Q: The target is RelE, the cytotoxic translational repressor of a Rickettsia toxin-antitoxin system: MKEIILEKRIIKILDRYPENHQRKIKNKILALINNSVTNGSKLLVGYHDFYRCDIGEYRIIYCFNETTIYVILVGKGNDSEGYKLLKNIF

The starting binder is an antibody Fv: VH: QVQLVQSGAEVKKPGASVKVSCKASGYGFFFSILHWVRQAPGQGLEWMGRIDNIQDQIKYAPRLQDRVTMTRDTSTSTVYMELSSLRSEDTAVYYCARMYPRSDDYWGQGTTVTVSS VL: DVVMTQSPLSLPVTLGQPASISCKSSQSLTSKNGRTYLNWFQQRPGQSPRRLIYEASNRDSGVPDRFSGSGSGTDFTLKISRVEAEDVGVYYCMQTLQLPWTFGQGTRLEIK

Modelled complex:
């Protein structure tokens, strides 16, 4: 069973979201334990081994190995908001 | 602002039980990982167990697992630690703490439990 | 259980001078995934503990850069480059590789 590691700033970001949205995001992240590349997951173009999955208005950027899922970023966005988030990381 | 506020000091007799509460505010419950750590007078720190709300797991220190129960109440954002069959060596300050592998920790103020006859 | 052994247990230091605390584990804390499961905590007099360092060498937010951690495997060191009056307290290493998670005995830092 894989361990979930939230990167340093993710907790503060999640704490600002409504409780029902936090629950949806948690459940989406938990699903990655059983299947780290789901039907909705996409490999990020131009980035080595980083994936994106979506839940409602939220995008989750993550990577993983045999033992661990690393949640790198969670954010709201359409495509233009998604590009802003990616630029701040990379 | 993240805060963990614990219940007040308790005096108990040997053989009794104690239940310490830790109320969380200023952060979401669904991603919290809460630990209980105790410290006997003049002694070091002892990890007692954790409640992992991300993976919905509760794990106890094996030495205490027969006597400790950790529970949570999501409607009040409160976690509880209950220690039964108290002995004099259970006299300690009991801390709850929100700890993550890579994110900052937050600690409650501590709850003094005194076990004396 | 993984045994964590700190030295020294008592560390008197002159203000402005460096301090160094050793922590040794009974087994390697570095796993195959490349992570090191070693944390450092500070407990000031009359206060709750506070983590300073995670994964052997990474400072938590708000921890002054005069604190640094190093080491791998079984040998770890916490250093304070210039000790200040507010650094008085007890310092603990802790491993989170396997249950039960265990602390070292503590190192009491005092100004002499």
């Amino acid at each position: 069973m894989k361990e979930i590691i939230l990167e340093k700033r993710i907790i503060k970001i999640l704490d600002r979201y409504p409780e029902n949205h936090q629950r949806k995001i948690k459940n989406k992240i938990l699903a990655l334990i059983n299947n780290s590349v789901t039907n909705g997951s996409k490999l990020l173009v131009g980035y080595h081994d980083f994936y994106r999955c979506d839940i409602g208005e939220y995008r989750i950027i993550y990577c993983f190995n045999e033992t661990t899922i690393y949640v790198i970023l969670v954010g709201k966005g359409n495509d233009s908001e998604g590009y802003k988030l990616l630029k701040n990381i990379f | 602002q993240v805060q963990l506020v614990q219940s007040g000091a308790e005096v108990k007799k040997p053989g009794a039980s104690v239940k310490v509460s830790c109320k969380a505010s200023g952060y979401g419950f669904f991603f919290s990982i809460l630990h209980w750590v105790r410290q006997a007078p003049g002694q070091g720190l002892e990890w007692m167990g954790r409640i992992d709300n991300i993976q919905d797991q509760i794990k106890y220190a094996p030495r205490l697992q027969d006597r400790v129960t950790m529970t949570r109440d999501t409607s009040t954002s409160t976690v509880y630690m209950e220690l039964s069959s108290l002995r004099s060596e259970d006299t300690a300050v009991y801390y709850c703490a929100r700890m993550y592998p890579r994110s900052d920790d937050y600690w409650g103020q501590g709850t003094t439990v005194t076990v004396s006859s | 259980d993984v045994v964590m052994t700190q030295s020294p247990l008592s560390l008197p230091v002159t203000l402005g001078q460096p301090a160094s605390i050793s922590c040794k584990s009974s087994q390697s804390l570095t796993s195959k995934n490349g992570r090191t499961y070693l944390n450092w905590f500070q407990q000031r007099p009359g206060q709750s503990p506070r983590r300073l360092i995670y994964e052997a060498s990474n400072r938590d937010s708000g921890v002054p850069d005069r604190f640094s951690g190093s080491g791998s495997g079984t040998d770890f060191t916490l250093k304070i480059s210039r000790v200040e009056a507010e650094d008085v307290g007890v310092y603990y290493c802790m491993q989170t590789l396997q249950l039960p998670w265990t602390f070292g005995q503590g190192t009491r830092l005092e100004i002499k």

How does it sit on the target?

A: All structures and binding effects here are computed, not measured. HC and LC mark the binder's heavy and light chains, unprefixed residues are the target's, and numbering runs sequentially along each chain.

In CDR-H1, HC Y27 and the backbone of HC G28 meet D15. HC F30 lies against E19, Q22, R23 and K26, and HC F31 against L14, Q22, I25, K26 and I29, all in helices. In CDR-H2, HC I54 touches I4 and L6, while HC N53 and HC D56 engage K26. CDR-H3 reaches I5, E7, K8, I11 and D15, and LC R35 in CDR-L1 forms a salt bridge with E3.

Q: What does HC D104S do?

A: It is predicted to bind worse. The CDR-H3 aspartate only grazes K8, and the serine mutant has no reliable pose. Losing negative charge near a lysine may matter, but so faint a contact explains little.

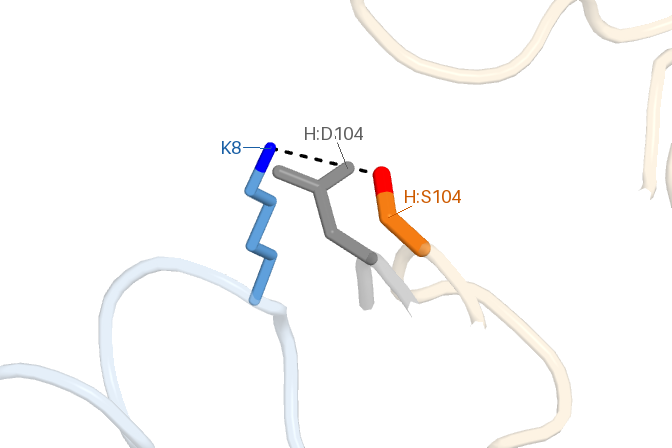
HC D104S near target K8, with the old side chain gray, the new one orange and target residues blue. These views use one predicted model apiece and draw its polar contacts as dashes; some don't hold up in repeat predictions, and the text doesn't count them.

Q: And HC F31Y?

A: This mutant comes out behind in the prediction and cannot be placed with confidence. Tyrosine adds a hydroxyl to a ring lying among L14, I25 and I29, where it may lack a hydrogen-bond partner.

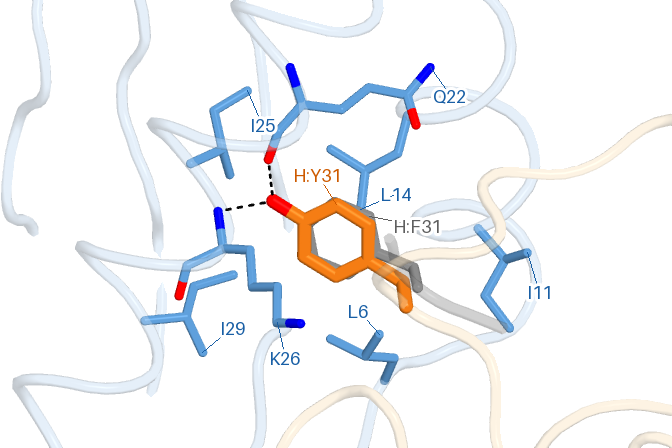
HC F31Y among target L6, I11, L14, Q22, I25, K26 and I29.

Q: How about HC Y27K + HC N53T?

A: The calculation disfavors the pair. It replaces the ring against D15 with a flexible cation and adds branching where the binder's backbone hydrogen-bonds to K26. The new pose is uncertain, and neither mutation can be blamed alone.

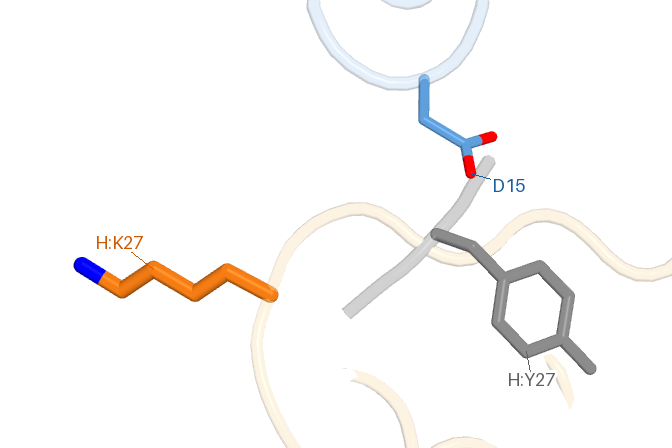
HC Y27K beside target D15, laid onto the earlier design's pose.

Q: What happens with HC F30L?

A: It is expected to help, and becomes the baseline. Leucine keeps the packing against Q22 and R23 but drops the ring's contacts with E19 and K26. A smaller hydrophobic group seems sufficient here, though the contacts do not explain the gain.

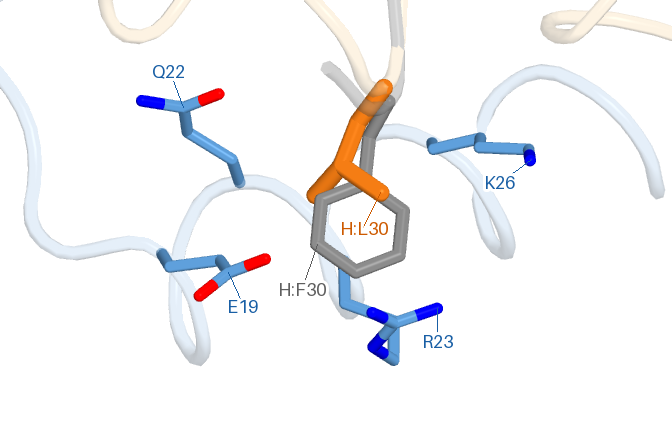
HC F30L with target E19, Q22, R23 and K26.

Q: On that baseline, what about HC F31L + HC I54V?

A: The mutant is far inferior by the score, with no dependable pose. In the baseline, HC F31 spans L6, L14, Q22, I25 and K26, and HC I54 also touches L6. Shrinking both may leave this patch underfilled.

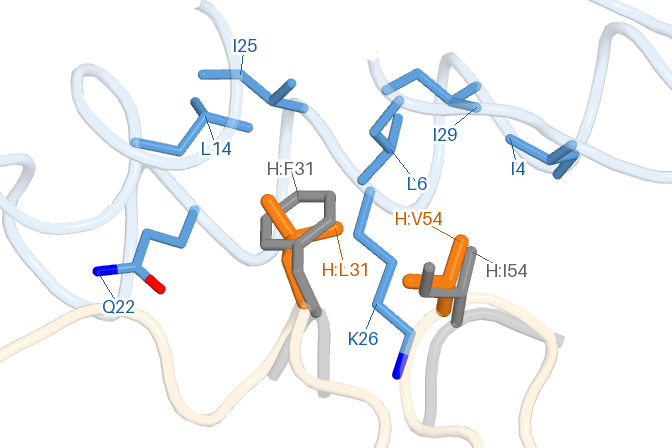
HC F31L + HC I54V near target I4, L6, L14, I25 and I29.

Q: And HC Y27I + HC P101L?

A: That is predicted to bind much worse. It removes the ring against D15 and the proline against I5, which may also shape CDR-H3. The replacements' contacts are too uncertain to describe.

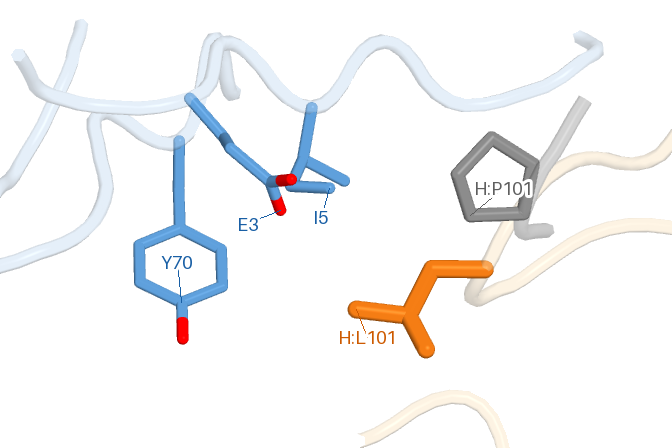
HC P101L with target E3, I5 and Y70.

Q: How does HC I54E + HC D56I fare?

A: It falls far behind in the prediction and has no settled pose. A charge replaces the hydrophobic group against L6, and a hydrophobic group replaces the charge paired with K26. Either mismatch could be responsible.

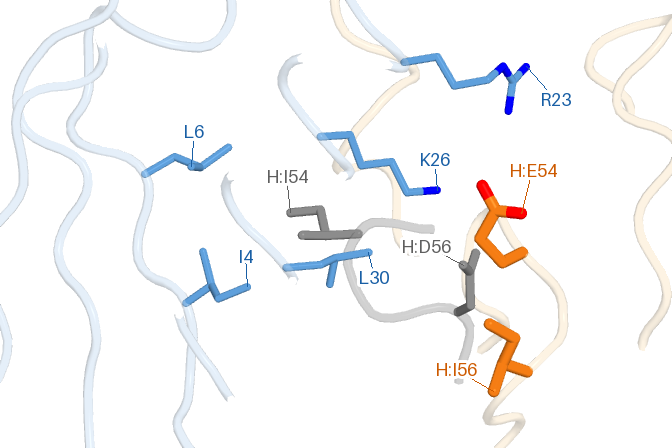
HC I54E + HC D56I laid onto the earlier design's pose, near target I4, L6, R23, K26 and L30.

Q: What about HC G28Y + HC D104E?

A: These are expected to hurt badly, and the mutant's placement is unclear. The glycine's backbone hydrogen-bonds to D15, an approach that a bulky ring might obstruct. The glutamate lengthens an acid that scarcely reaches K8, and the pair does not separate the two effects.

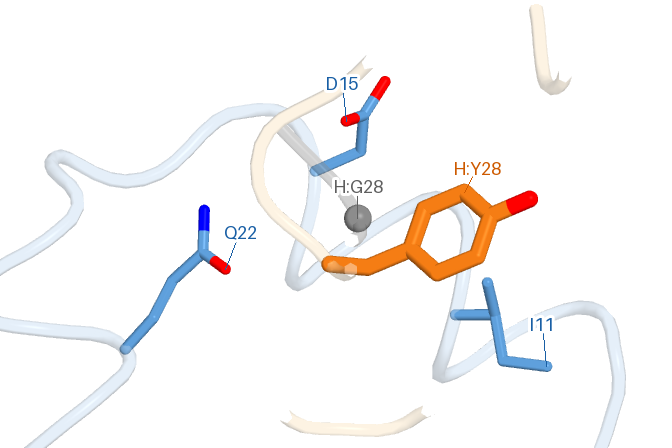
HC G28Y with target I11, D15 and Q22.

Q: And HC F31W + HC P101N?

A: This mutant is predicted to bind far better, and both mutations join HC F30L in the baseline. Tryptophan keeps the phenylalanine's contacts, adds I11 and I29, and hydrogen-bonds to Q22. Its larger ring plausibly fills the hydrophobic patch while offering a polar NH. Asparagine trades proline's packing against I5 for contact with E7 and a hydrogen bond to the L6 backbone.

The pose also shifts. HC Y27 gains K8, I11 and K12, while HC L30 loses R23, HC I54 loses L6, and HC D56 loses its salt bridge to K26. The gain cannot be assigned to either mutation alone.

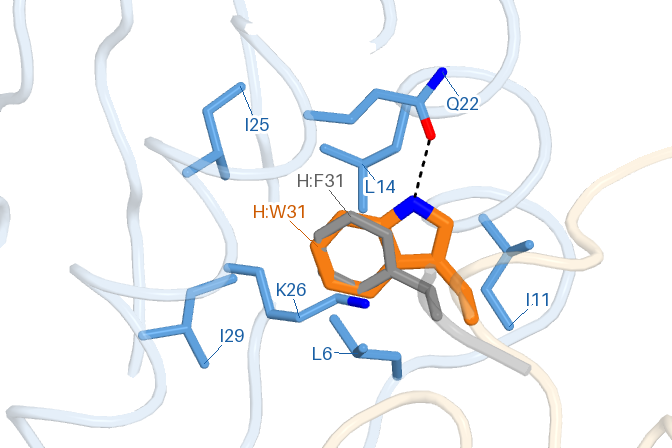
HC F31W among target L6, I11, L14, Q22, I25, K26 and I29.

Q: What does HC Y100S do from there?

A: It is about level by the score, so the baseline keeps tyrosine. That residue lies against L6 and I11 and hydrogen-bonds to the I4 and L6 backbones, whereas serine makes no lasting contact. Neighbors may compensate: HC N101 switches its hydrogen bond to E3, and HC S103 takes over the L6 backbone.

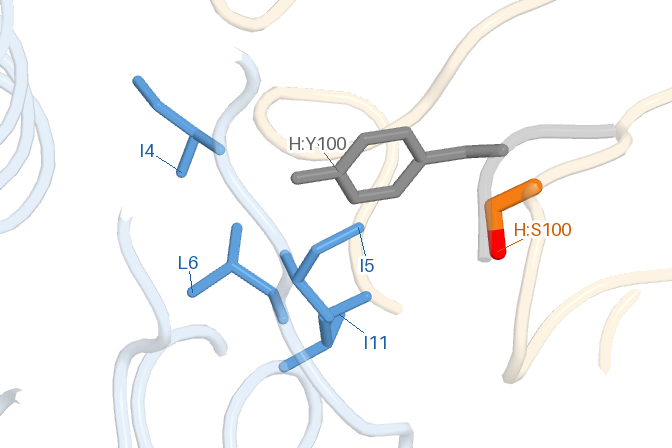
HC Y100S with target I4, I5, L6 and I11.

Q: And HC G28Y by itself?

A: The calculation strongly disfavors it and gives no trustworthy pose. This time the loss belongs to one mutation. Glycine's small size or backbone freedom probably permits the hydrogen bond to D15.

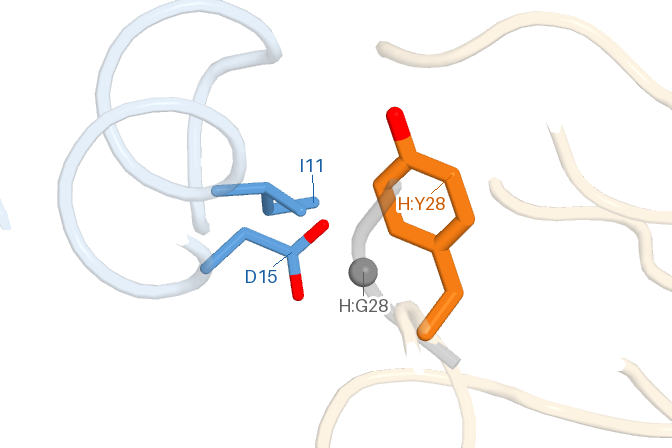
HC G28Y beside target I11 and D15.

Q: How about HC Y27E + HC R98L?

A: It comes out far behind in the prediction. Glutamate retains K12 and D15 but loses the ring's contacts with K8 and I11, and D15 may repel it. The arginine only brushes I11, and leucine finds no stable partner. Elsewhere, HC Y100 loses both hydrogen bonds, and new contacts from HC N101 to I5 and HC Y106 to K8 apparently cannot compensate.

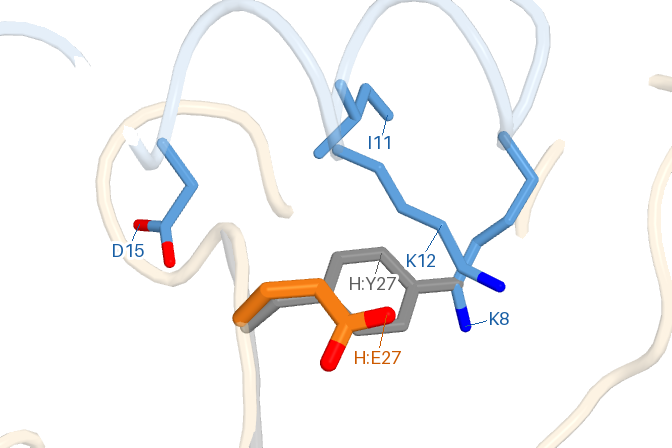
HC Y27E with target K8, I11, K12 and D15.

Q: What happens with HC I54W + HC R102K?

A: It is predicted to bind much worse, although both positions gain contacts. The original residues hardly reach the target, while tryptophan meets I4, L6, K26 and L30, and lysine forms a salt bridge with E7. However, HC Q55 loses L30 and HC Y100 loses L6, so the new contacts may come at their neighbors' expense.

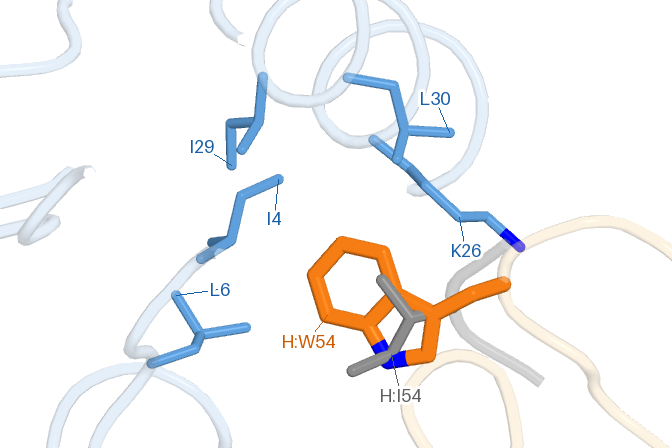
HC I54W with target I4, L6, K26, I29 and L30.

Q: What about HC W31L?

A: It is expected to hurt greatly. Tryptophan covers the patch around L6, I11, L14, I25 and I29 and hydrogen-bonds to Q22, whereas the leucine mutant cannot be placed reliably. Leucine has no side-chain hydrogen-bond donor and is probably too small to fill that space.

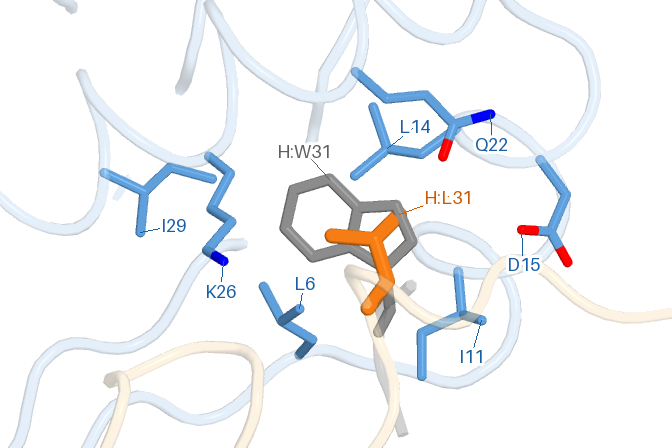
HC W31L among target L6, I11, L14, D15, Q22, K26 and I29.

Q: And HC R98D + LC R35M?

A: That pair is far inferior by the score. Aspartate holds no lasting contact where arginine skims I11, and methionine exchanges the E3 salt bridge for packing against Y70. CDR-H2 gains contacts with K2, I4 and L6, but HC Y27 loses K8, I11 and K12. Both the lost charge pair and the lost ring packing may contribute.

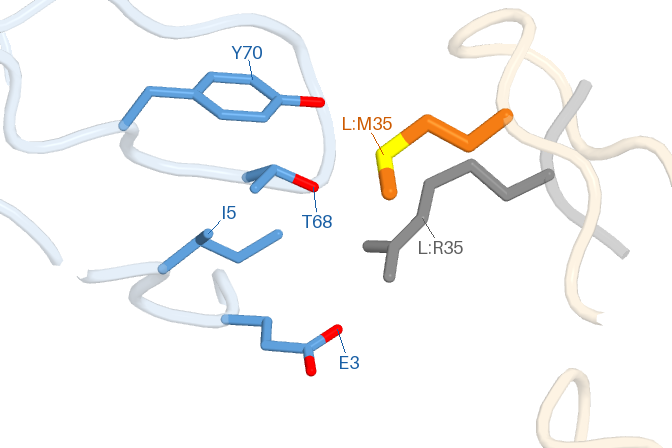
LC R35M with target E3, I5, T68 and Y70.

Q: Which design is best overall?

A: The baseline carrying HC F30L + HC F31W + HC P101N, which has a confidently modelled interface and is predicted to bind far better than the start: VH: QVQLVQSGAEVKKPGASVKVSCKASGYGFLWSILHWVRQAPGQGLEWMGRIDNIQDQIKYAPRLQDRVTMTRDTSTSTVYMELSSLRSEDTAVYYCARMYNRSDDYWGQGTTVTVSS VL: DVVMTQSPLSLPVTLGQPASISCKSSQSLTSKNGRTYLNWFQQRPGQSPRRLIYEASNRDSGVPDRFSGSGSGTDFTLKISRVEAEDVGVYYCMQTLQLPWTFGQGTRLEIK

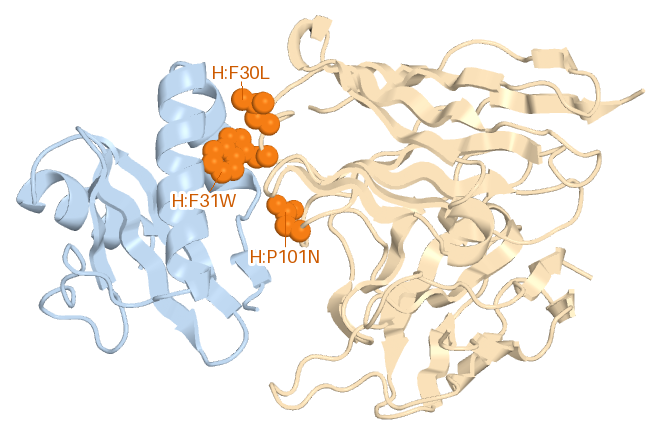
The whole final complex, with the target pale blue, the binder pale orange and the side chains that differ from the start as orange spheres.

Q: So what does this target want from a binder?

A: The predictions favor an interface built around CDR-H1. Tryptophan at HC 31 fills the hydrophobic patch and hydrogen-bonds to Q22, glycine at HC 28 brings its backbone to D15, and leucine is preferred to phenylalanine at HC 30. They also favor tyrosine at HC 27 along the helix from K8 to D15, asparagine at HC 101 facing the L6 backbone, and arginine at LC 35 opposite E3, though that evidence comes only from paired mutations. HC 100 is more tolerant, accepting serine about as well as tyrosine.

The calculation argues against a bulky ring at HC 28, leucine or tyrosine at HC 31, and serine in place of HC D104. Every pair that alters HC I54 or HC R98 also falls far behind, even when new contacts appear, so extra contacts alone do not assure better predicted binding.